# Side-chain substitutions in a minibinder against a Flavobacteriaceae thioesterase

The binder covers an exposed β-strand edge of a Flavobacteriaceae thioesterase, together with neighbouring residues. All structures and effects described here are computed, with outcomes judged by interface scores rather than experiment.

Target sequence: MTKKTLAYKGAVSINQSDTNGHMNVMHYINKYELAAMNMFTDVGYTRLYAKENNLGIIILEQQIKYYKELFEDDTIYIESHISSLARKVVQITHELYNGDTKELSGTAVITYAFLNKEIRKTVLIPDSIKNKLEDLLMPQKVEK

Starting binder sequence: MEFYVKVTEQTVDGLIFAVVYVYNEDGVLVFSFSVVIGLDDSYDDDEATERVLEAARRWIEEQ

This is the structural model for those sequences.
């Protein structure tokens, strides 16, 4: 059973390309951020929930691999899954595909934490959110 | 094969990150890695720089 989510679907626009027509690295990061927002919304971490609980999601680490270049007007989609879950931290793996060729264009493994904005410290993942993240955790783990 | 490596710092939403970018011989970006600096028990500047350089070295070794 796959627990991958179609977390983003869109295209490379002219204002997201560098001078050679390639998608700029910051716009890759922006697409992964949009994918993550959708993943967190699906588990109940909405803007309202975040506001009512004085929370923010922050990135602790990002590992990004770039394979096939993306060019202006390419369509794209991102499939994402929860690849690791701990008490304070969730790791999401994002796979970015070219929408026309279906080739993998890049991957991002991003580690997220929850910040209490009032005290500006990381906190435990709220129980209601963690329970739903556990339902989405990709079965893995025969490590060598 | 040769790769070119650039290390820098970036600020995003008030948080500072150490970042490494790895480019191939044609100048095309192929890998990046970043870690937050100074949040709770996270890395200090020197530790973060070492962490991102090690990630780049490991990635390069795998190619």
């Amino acid at each position: 059973m796959t627990k991958k989510t179609l977390a983003y679907k869109g295209a490379v626009s002219i204002n997201q390309s560098d001078t050679n027509g390639h998608m700029n690295v910051m716009h890759y990061i922006n697409k992964y951020e949009l994918a993550a927002m959708n993943m967190f919304t699906d588990v109940g971490y909405t803007r309202l929930y975040a506001k009512e609980n004085n929370l923010g999601i922050i990135i602790l680490e990002q590992q990004i691999k770039y394979y096939k270049e993306l060019f202006e007007d390419d369509t794209i989609y991102i499939e994402s899954h929860i690849s690791s879950l701990a008490r304070k931290v969730v790791q999401i793996t994002h796979e970015l595909y070219n929408g026309d060729t279906k080739e993998l264009s890049g991957t991002a493994v991003i580690t997220y934490a929850f910040l209490n904005k009032e005290i500006r410290k990381t906190v435990l993942i709220p129980d209601s959110i963690k329970n739903k993240l556990e339902d989405l955790l990709m079965p893995q783990k025969v490590e060598k | 094969m040769e790769f070119y490596v650039k290390v820098t710092e970036q600020t995003v939403d008030g948080l500072i990150f150490a970042v490494v970018y790895v480019y191939n011989e044609d100048g095309v970006l192929v890998f990046s890695f970043s870690v937050v600096i100074g949040l709770d028990d996270s890395y200090d500047d020197d530790e973060a720089t070492e962490r991102v350089l090690e990630a780049a070295r490991r990635w390069i070794e795998e190619q």

The binder's third strand pairs with the target's edge, its Val30, Ser32, Ser34 and Val36 making backbone hydrogen bonds to target Tyr66, Ile64, Gln62 and Leu60, respectively. Its second strand and first helix supply flanking contacts, and its loop residue Asp40 reaches target Thr122.

## Round 1

V35T is superior to the starting design by the score and becomes the running best. Val35, on the binder's third strand, only packs against target Glu61, whereas threonine also hydrogen-bonds to it. A similarly shaped but polar side chain probably suits this carboxylate better. Binder Phe33 also shifts from target Gln62 to Glu61.

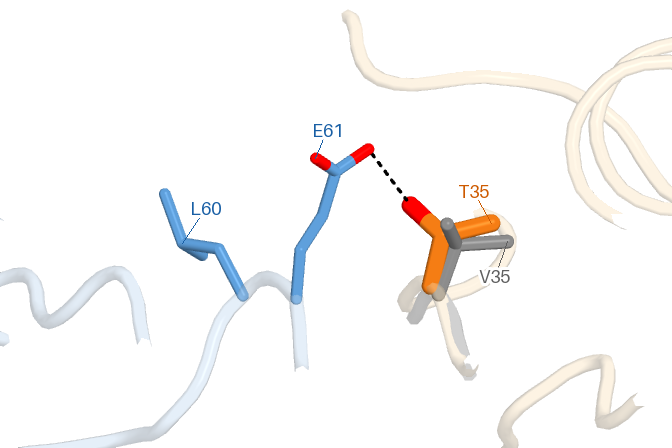
V35T beside target Leu60 and Glu61, with the old side chain gray, the new one orange and target residues blue. Here and below, any dashes link polar atoms that lie close in one sampled model; only those that persist from model to model count as bonds in the text.

## Round 2

F17L/S32Y is inferior to the running best by the score. On the second strand, leucine loses Phe17's contact with target Ile59. Tyr32 keeps the backbone pairing and packs against target Ile29, Ile64 and Tyr66, but lacks serine's hydrogen bond to Tyr66. Binder Leu15 and Thr35 also lose their contacts, which a new bond from binder Asp13 to target Arg120 apparently cannot offset.

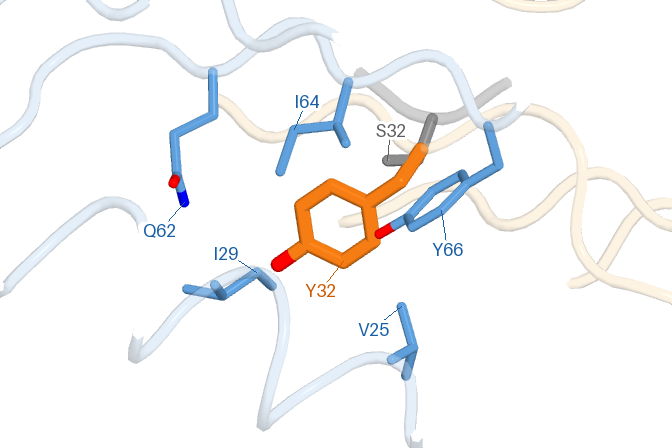
S32Y among target Val25, Ile29, Gln62, Ile64 and Tyr66.

## Round 3

By the score, F17P/W59E is far inferior. No reliable binding arrangement is predicted, so nothing identifiable replaces Phe17's packing on target Ile59 or that of helical Trp59 on target Lys65. Proline lacks a backbone NH and may disrupt the second strand, although the two effects cannot be separated.

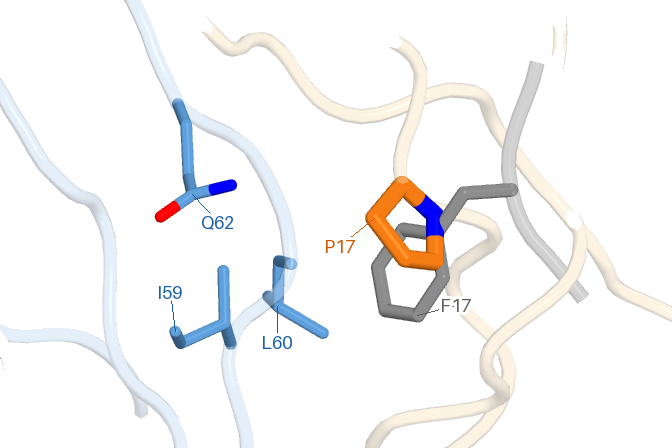
F17P, laid onto the earlier design's pose, near target Ile59, Leu60 and Gln62.

## Round 4

L29E/S34D also proves far inferior by the score, again without a dependable model of the complex. Loop residue Leu29 ordinarily rests against target Val25 and Tyr66, while Ser34 pairs with Gln62. Placing one carboxylate on a hydrophobic patch and another near target Glu61 could be costly at either site.

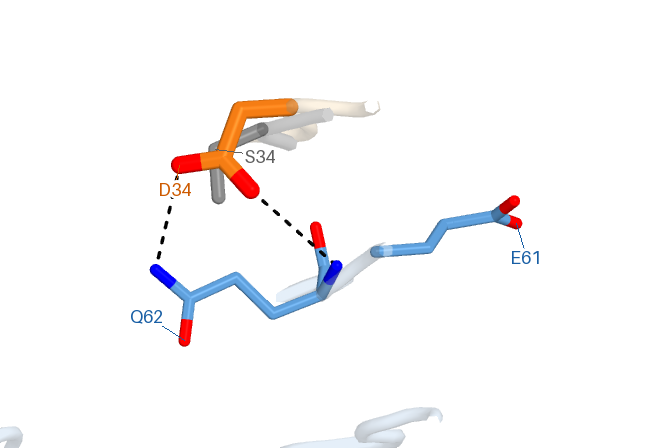
S34D beside target Glu61 and Gln62.

## Round 5

F33N is inferior by the score. The phenylalanine lies across target Glu61 and Gln63, whereas asparagine reaches only Gln63, albeit with a hydrogen bond. Binder Thr35 also loses its bond to Glu61. Broad coverage seems more valuable here than one polar contact.

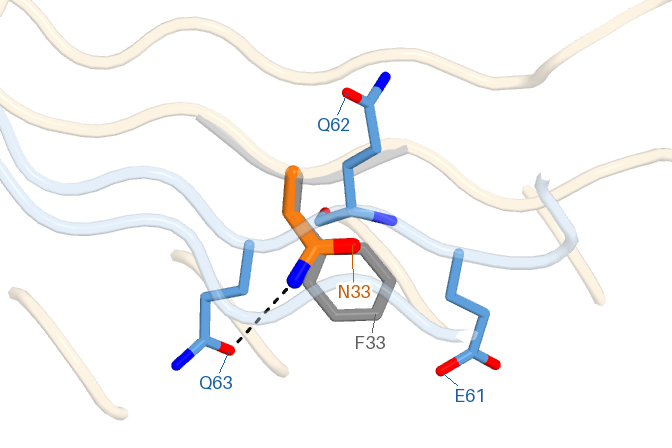
F33N facing target Glu61, Gln62 and Gln63.

## Round 6

The score places L15F/D40Q as far inferior to the running best. Phe15 touches target Ile58, as leucine does. Asp40 packs against target Lys121 and Thr122 and hydrogen-bonds to both the backbone and side chain of Thr122, but glutamine retains only the Lys121 contact. This loss is a plausible cause, though the accompanying substitution may contribute.

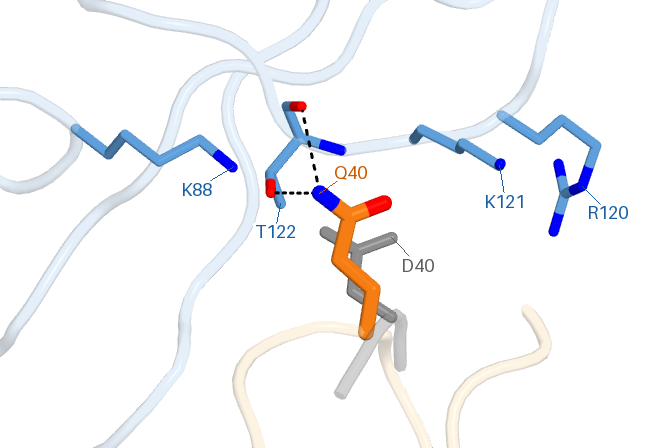
D40Q near target Lys88, Arg120, Lys121 and Thr122.

## Round 7

D40W/W59E is far inferior by the score. Trp40 makes no persistent contact, forfeiting the bonds to target Thr122. On the helix, Glu59 still packs against target Lys65 and adds a salt bridge, as does binder Glu62. These charge pairs do not rescue the variant.

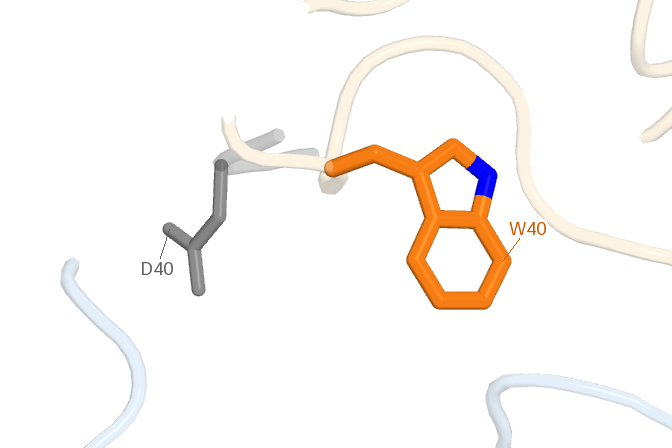
D40W, with the old binder laid onto the new pose and no target residue near enough to draw.

## Round 8

T35H is equivalent by the score, and threonine stays. Histidine packs against target Glu61 without the hydrogen bond. That particular bond therefore seems dispensable, and the advantage over valine may reflect polarity more generally.

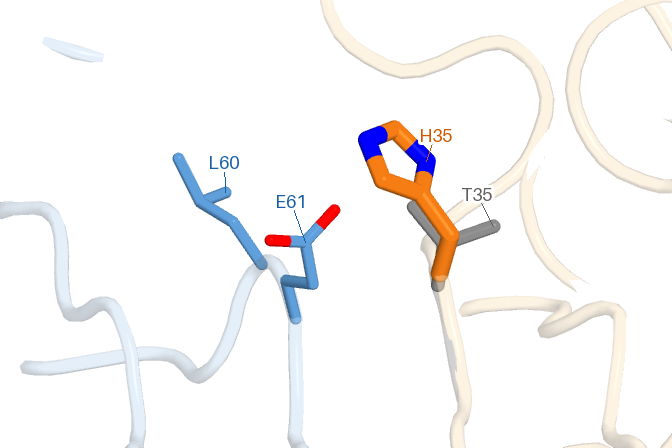
T35H beside target Leu60 and Glu61.

## Round 9

S32D is far inferior by the score. Aspartate preserves the backbone pairing with target Ile64 and the hydrogen bond to Tyr66, and packs against both. The contacts do not explain the result, but partly burying a charge among these residues may be expensive.

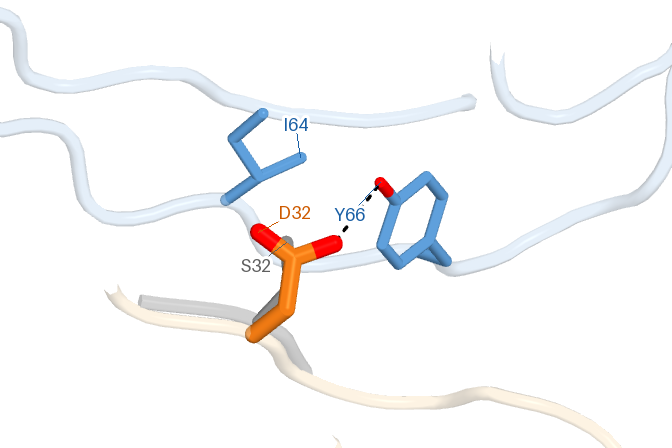
S32D against target Ile64 and Tyr66.

## Round 10

For V36L/D40V, the result is far inferior by the score. Leu36 keeps valine's pairing and packing with target Leu60. Val40, whose side chain cannot hydrogen-bond, leaves target Lys121 and Thr122 and merely grazes Arg120. Binder Phe33 and Thr35 also lose target Glu61, suggesting a disturbance extending along the strand.

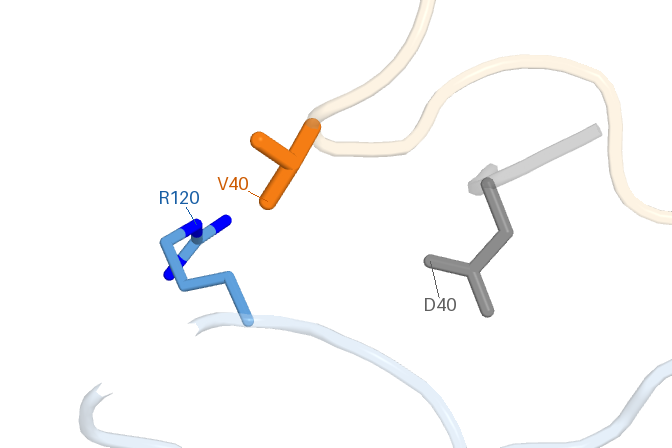
D40V near target Arg120, with the old binder laid onto the new pose.

## Round 11

S34R is inferior by the score. Arginine retains the backbone pairing with target Gln62 and adds packing and another hydrogen bond to it. The extra contacts leave the decline unexplained, though a long, charged side chain may be hard to accommodate here.

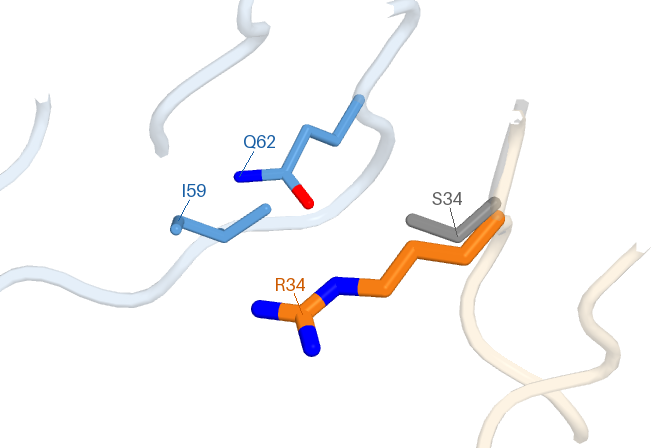
S34R near target Ile59 and Gln62.

## Round 12

L15M leaves the score essentially unchanged and is not retained. Methionine packs against target Ile58 just as leucine does, suggesting that either flexible hydrophobic side chain serves this second-strand position.

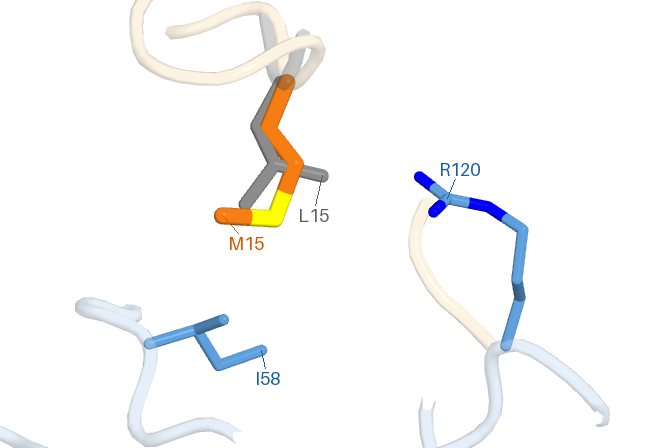
L15M near target Ile58 and Arg120.

## Round 13

D44T is likewise comparable by the score, so aspartate remains. Neither side chain at this loop position makes lasting contact with the target, consistent with the neutral result.

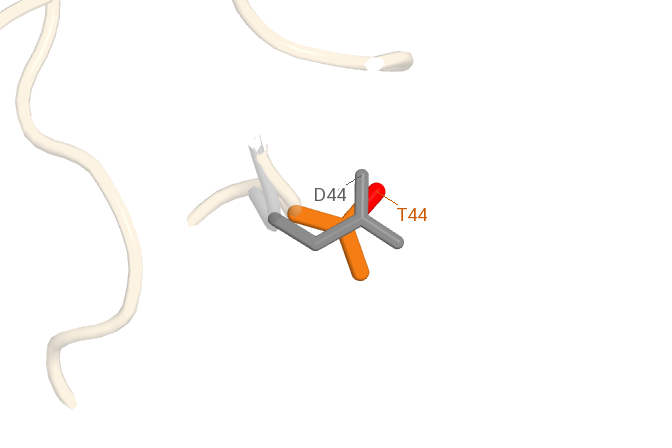
D44T, with no target residue close enough to be shown.

## Round 14

A55K/R58E is superior by the score and becomes the running best. Neither original helix residue steadily touches the target. Lys55 now brushes target Gln63, Glu58 makes no stable contact, and binder Phe33 regains target Gln62. These modest changes hardly explain the gain, although Lys55 and Glu58, about one turn apart, might stabilise the helix.

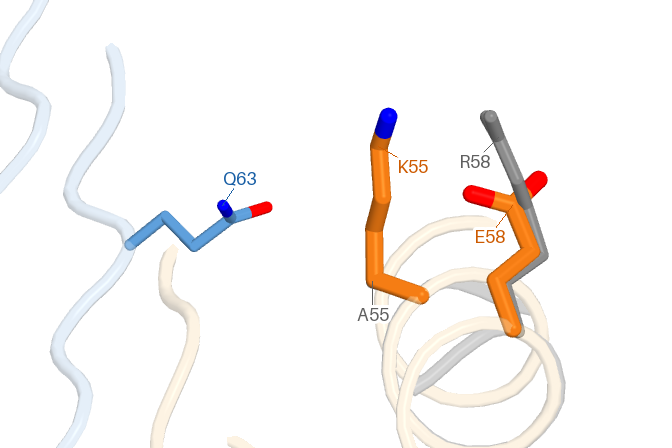
A55K/R58E with target Gln63.

## Round 15

S34T/D40E is far inferior by the score to the running best. Thr34 maintains the pairing with target Gln62 and adds packing. Glu40 loses Thr122 and only skims target Arg120, while binder Phe17 leaves target Ile59. Keeping the negative charge does not preserve the loop's bonds, which hints that aspartate's length matters.

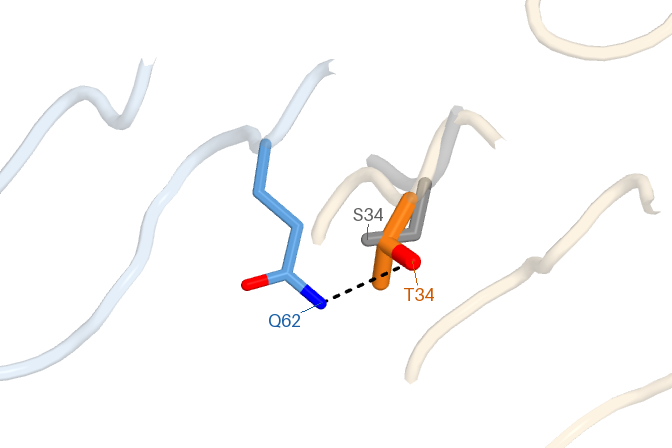
S34T beside target Gln62.

## Round 16

By the score, F33L/D40W is far inferior. Leu33 keeps target Glu61 and Gln63 but loses Gln62. Trp40 lies against target Arg120 and Lys121 without bonding to Thr122. Both substitutions give up contacts, and their shares of the decline are unresolved.

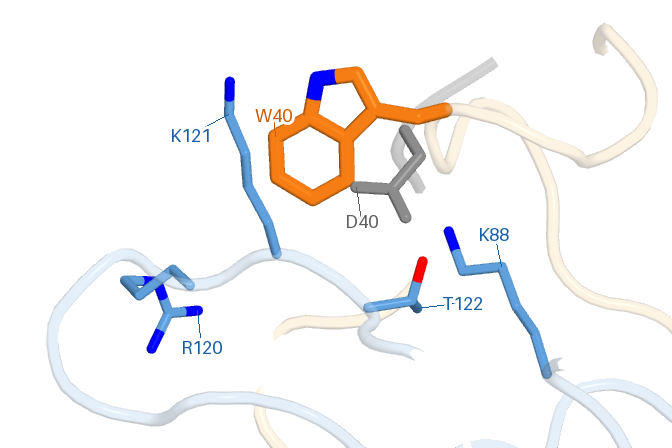
D40W among target Lys88, Arg120, Lys121 and Thr122.

## Round 17

V28R/D45R is superior by the score and is carried forward. Loop residue Val28 has no regular partner, whereas arginine hydrogen-bonds to the backbone of target Tyr67 and forms a packed salt bridge with Glu69. Helix position 45 stays out of contact. Arg28 offers the likelier explanation, but it is not tested alone.

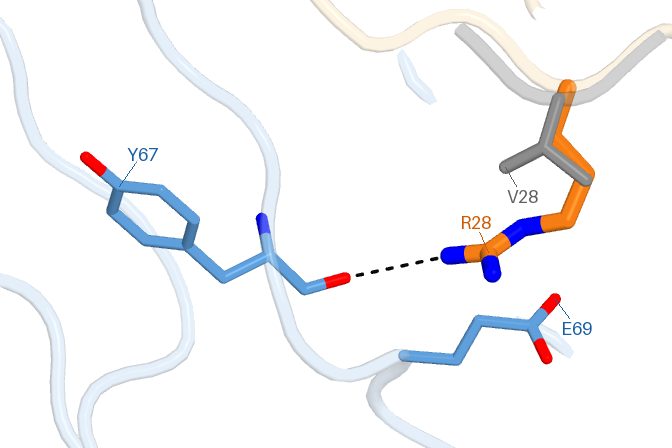
V28R beside target Tyr67 and Glu69.

## The resulting design and the target's preferences

The best design overall combines V28R/V35T/D45R/A55K/R58E. It is far superior to the start by the score, and its interface is predicted with confidence.

Final binder sequence: MEFYVKVTEQTVDGLIFAVVYVYNEDGRLVFSFSTVIGLDDSYDRDEATERVLEKAREWIEEQ

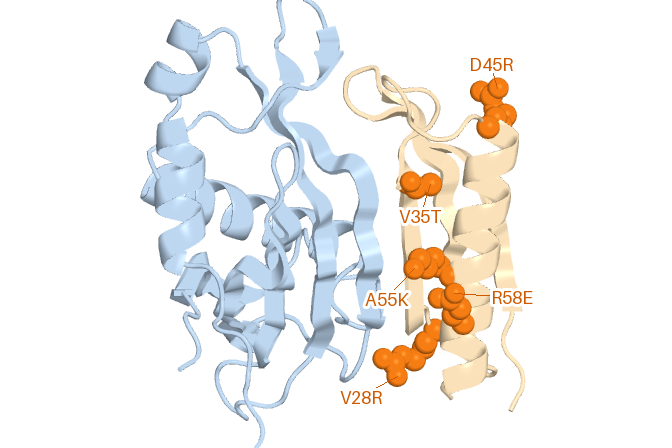
The final complex, with the target pale blue, the binder pale orange and side chains differing from the start as orange spheres.

The predictions favor a strand paired through binder positions 30, 32, 34 and 36 with the target's edge from Tyr66 to Leu60. Small, neutral serine is preferred at 32 and 34, a broad ring at 33, and polar threonine or histidine at 35, opposite target Glu61. Binder Leu15 (or methionine), Phe17 and Leu29 cover the hydrophobic flanks. Binder Phe31 and Trp59 pack against target Lys65, and binder Arg51 forms a salt bridge with target Glu61.

At the ends of the interface, the models favor arginine at 28, facing target Glu69, and aspartate at 40, bonded to target Thr122. Every variant replacing Asp40 loses those bonds and fares far worse, although each carries a second substitution. The predictions thus argue against replacing Asp40, charging positions 32 or 34, or exchanging the ring at 33 for a small polar group, even when the new side chain adds contacts.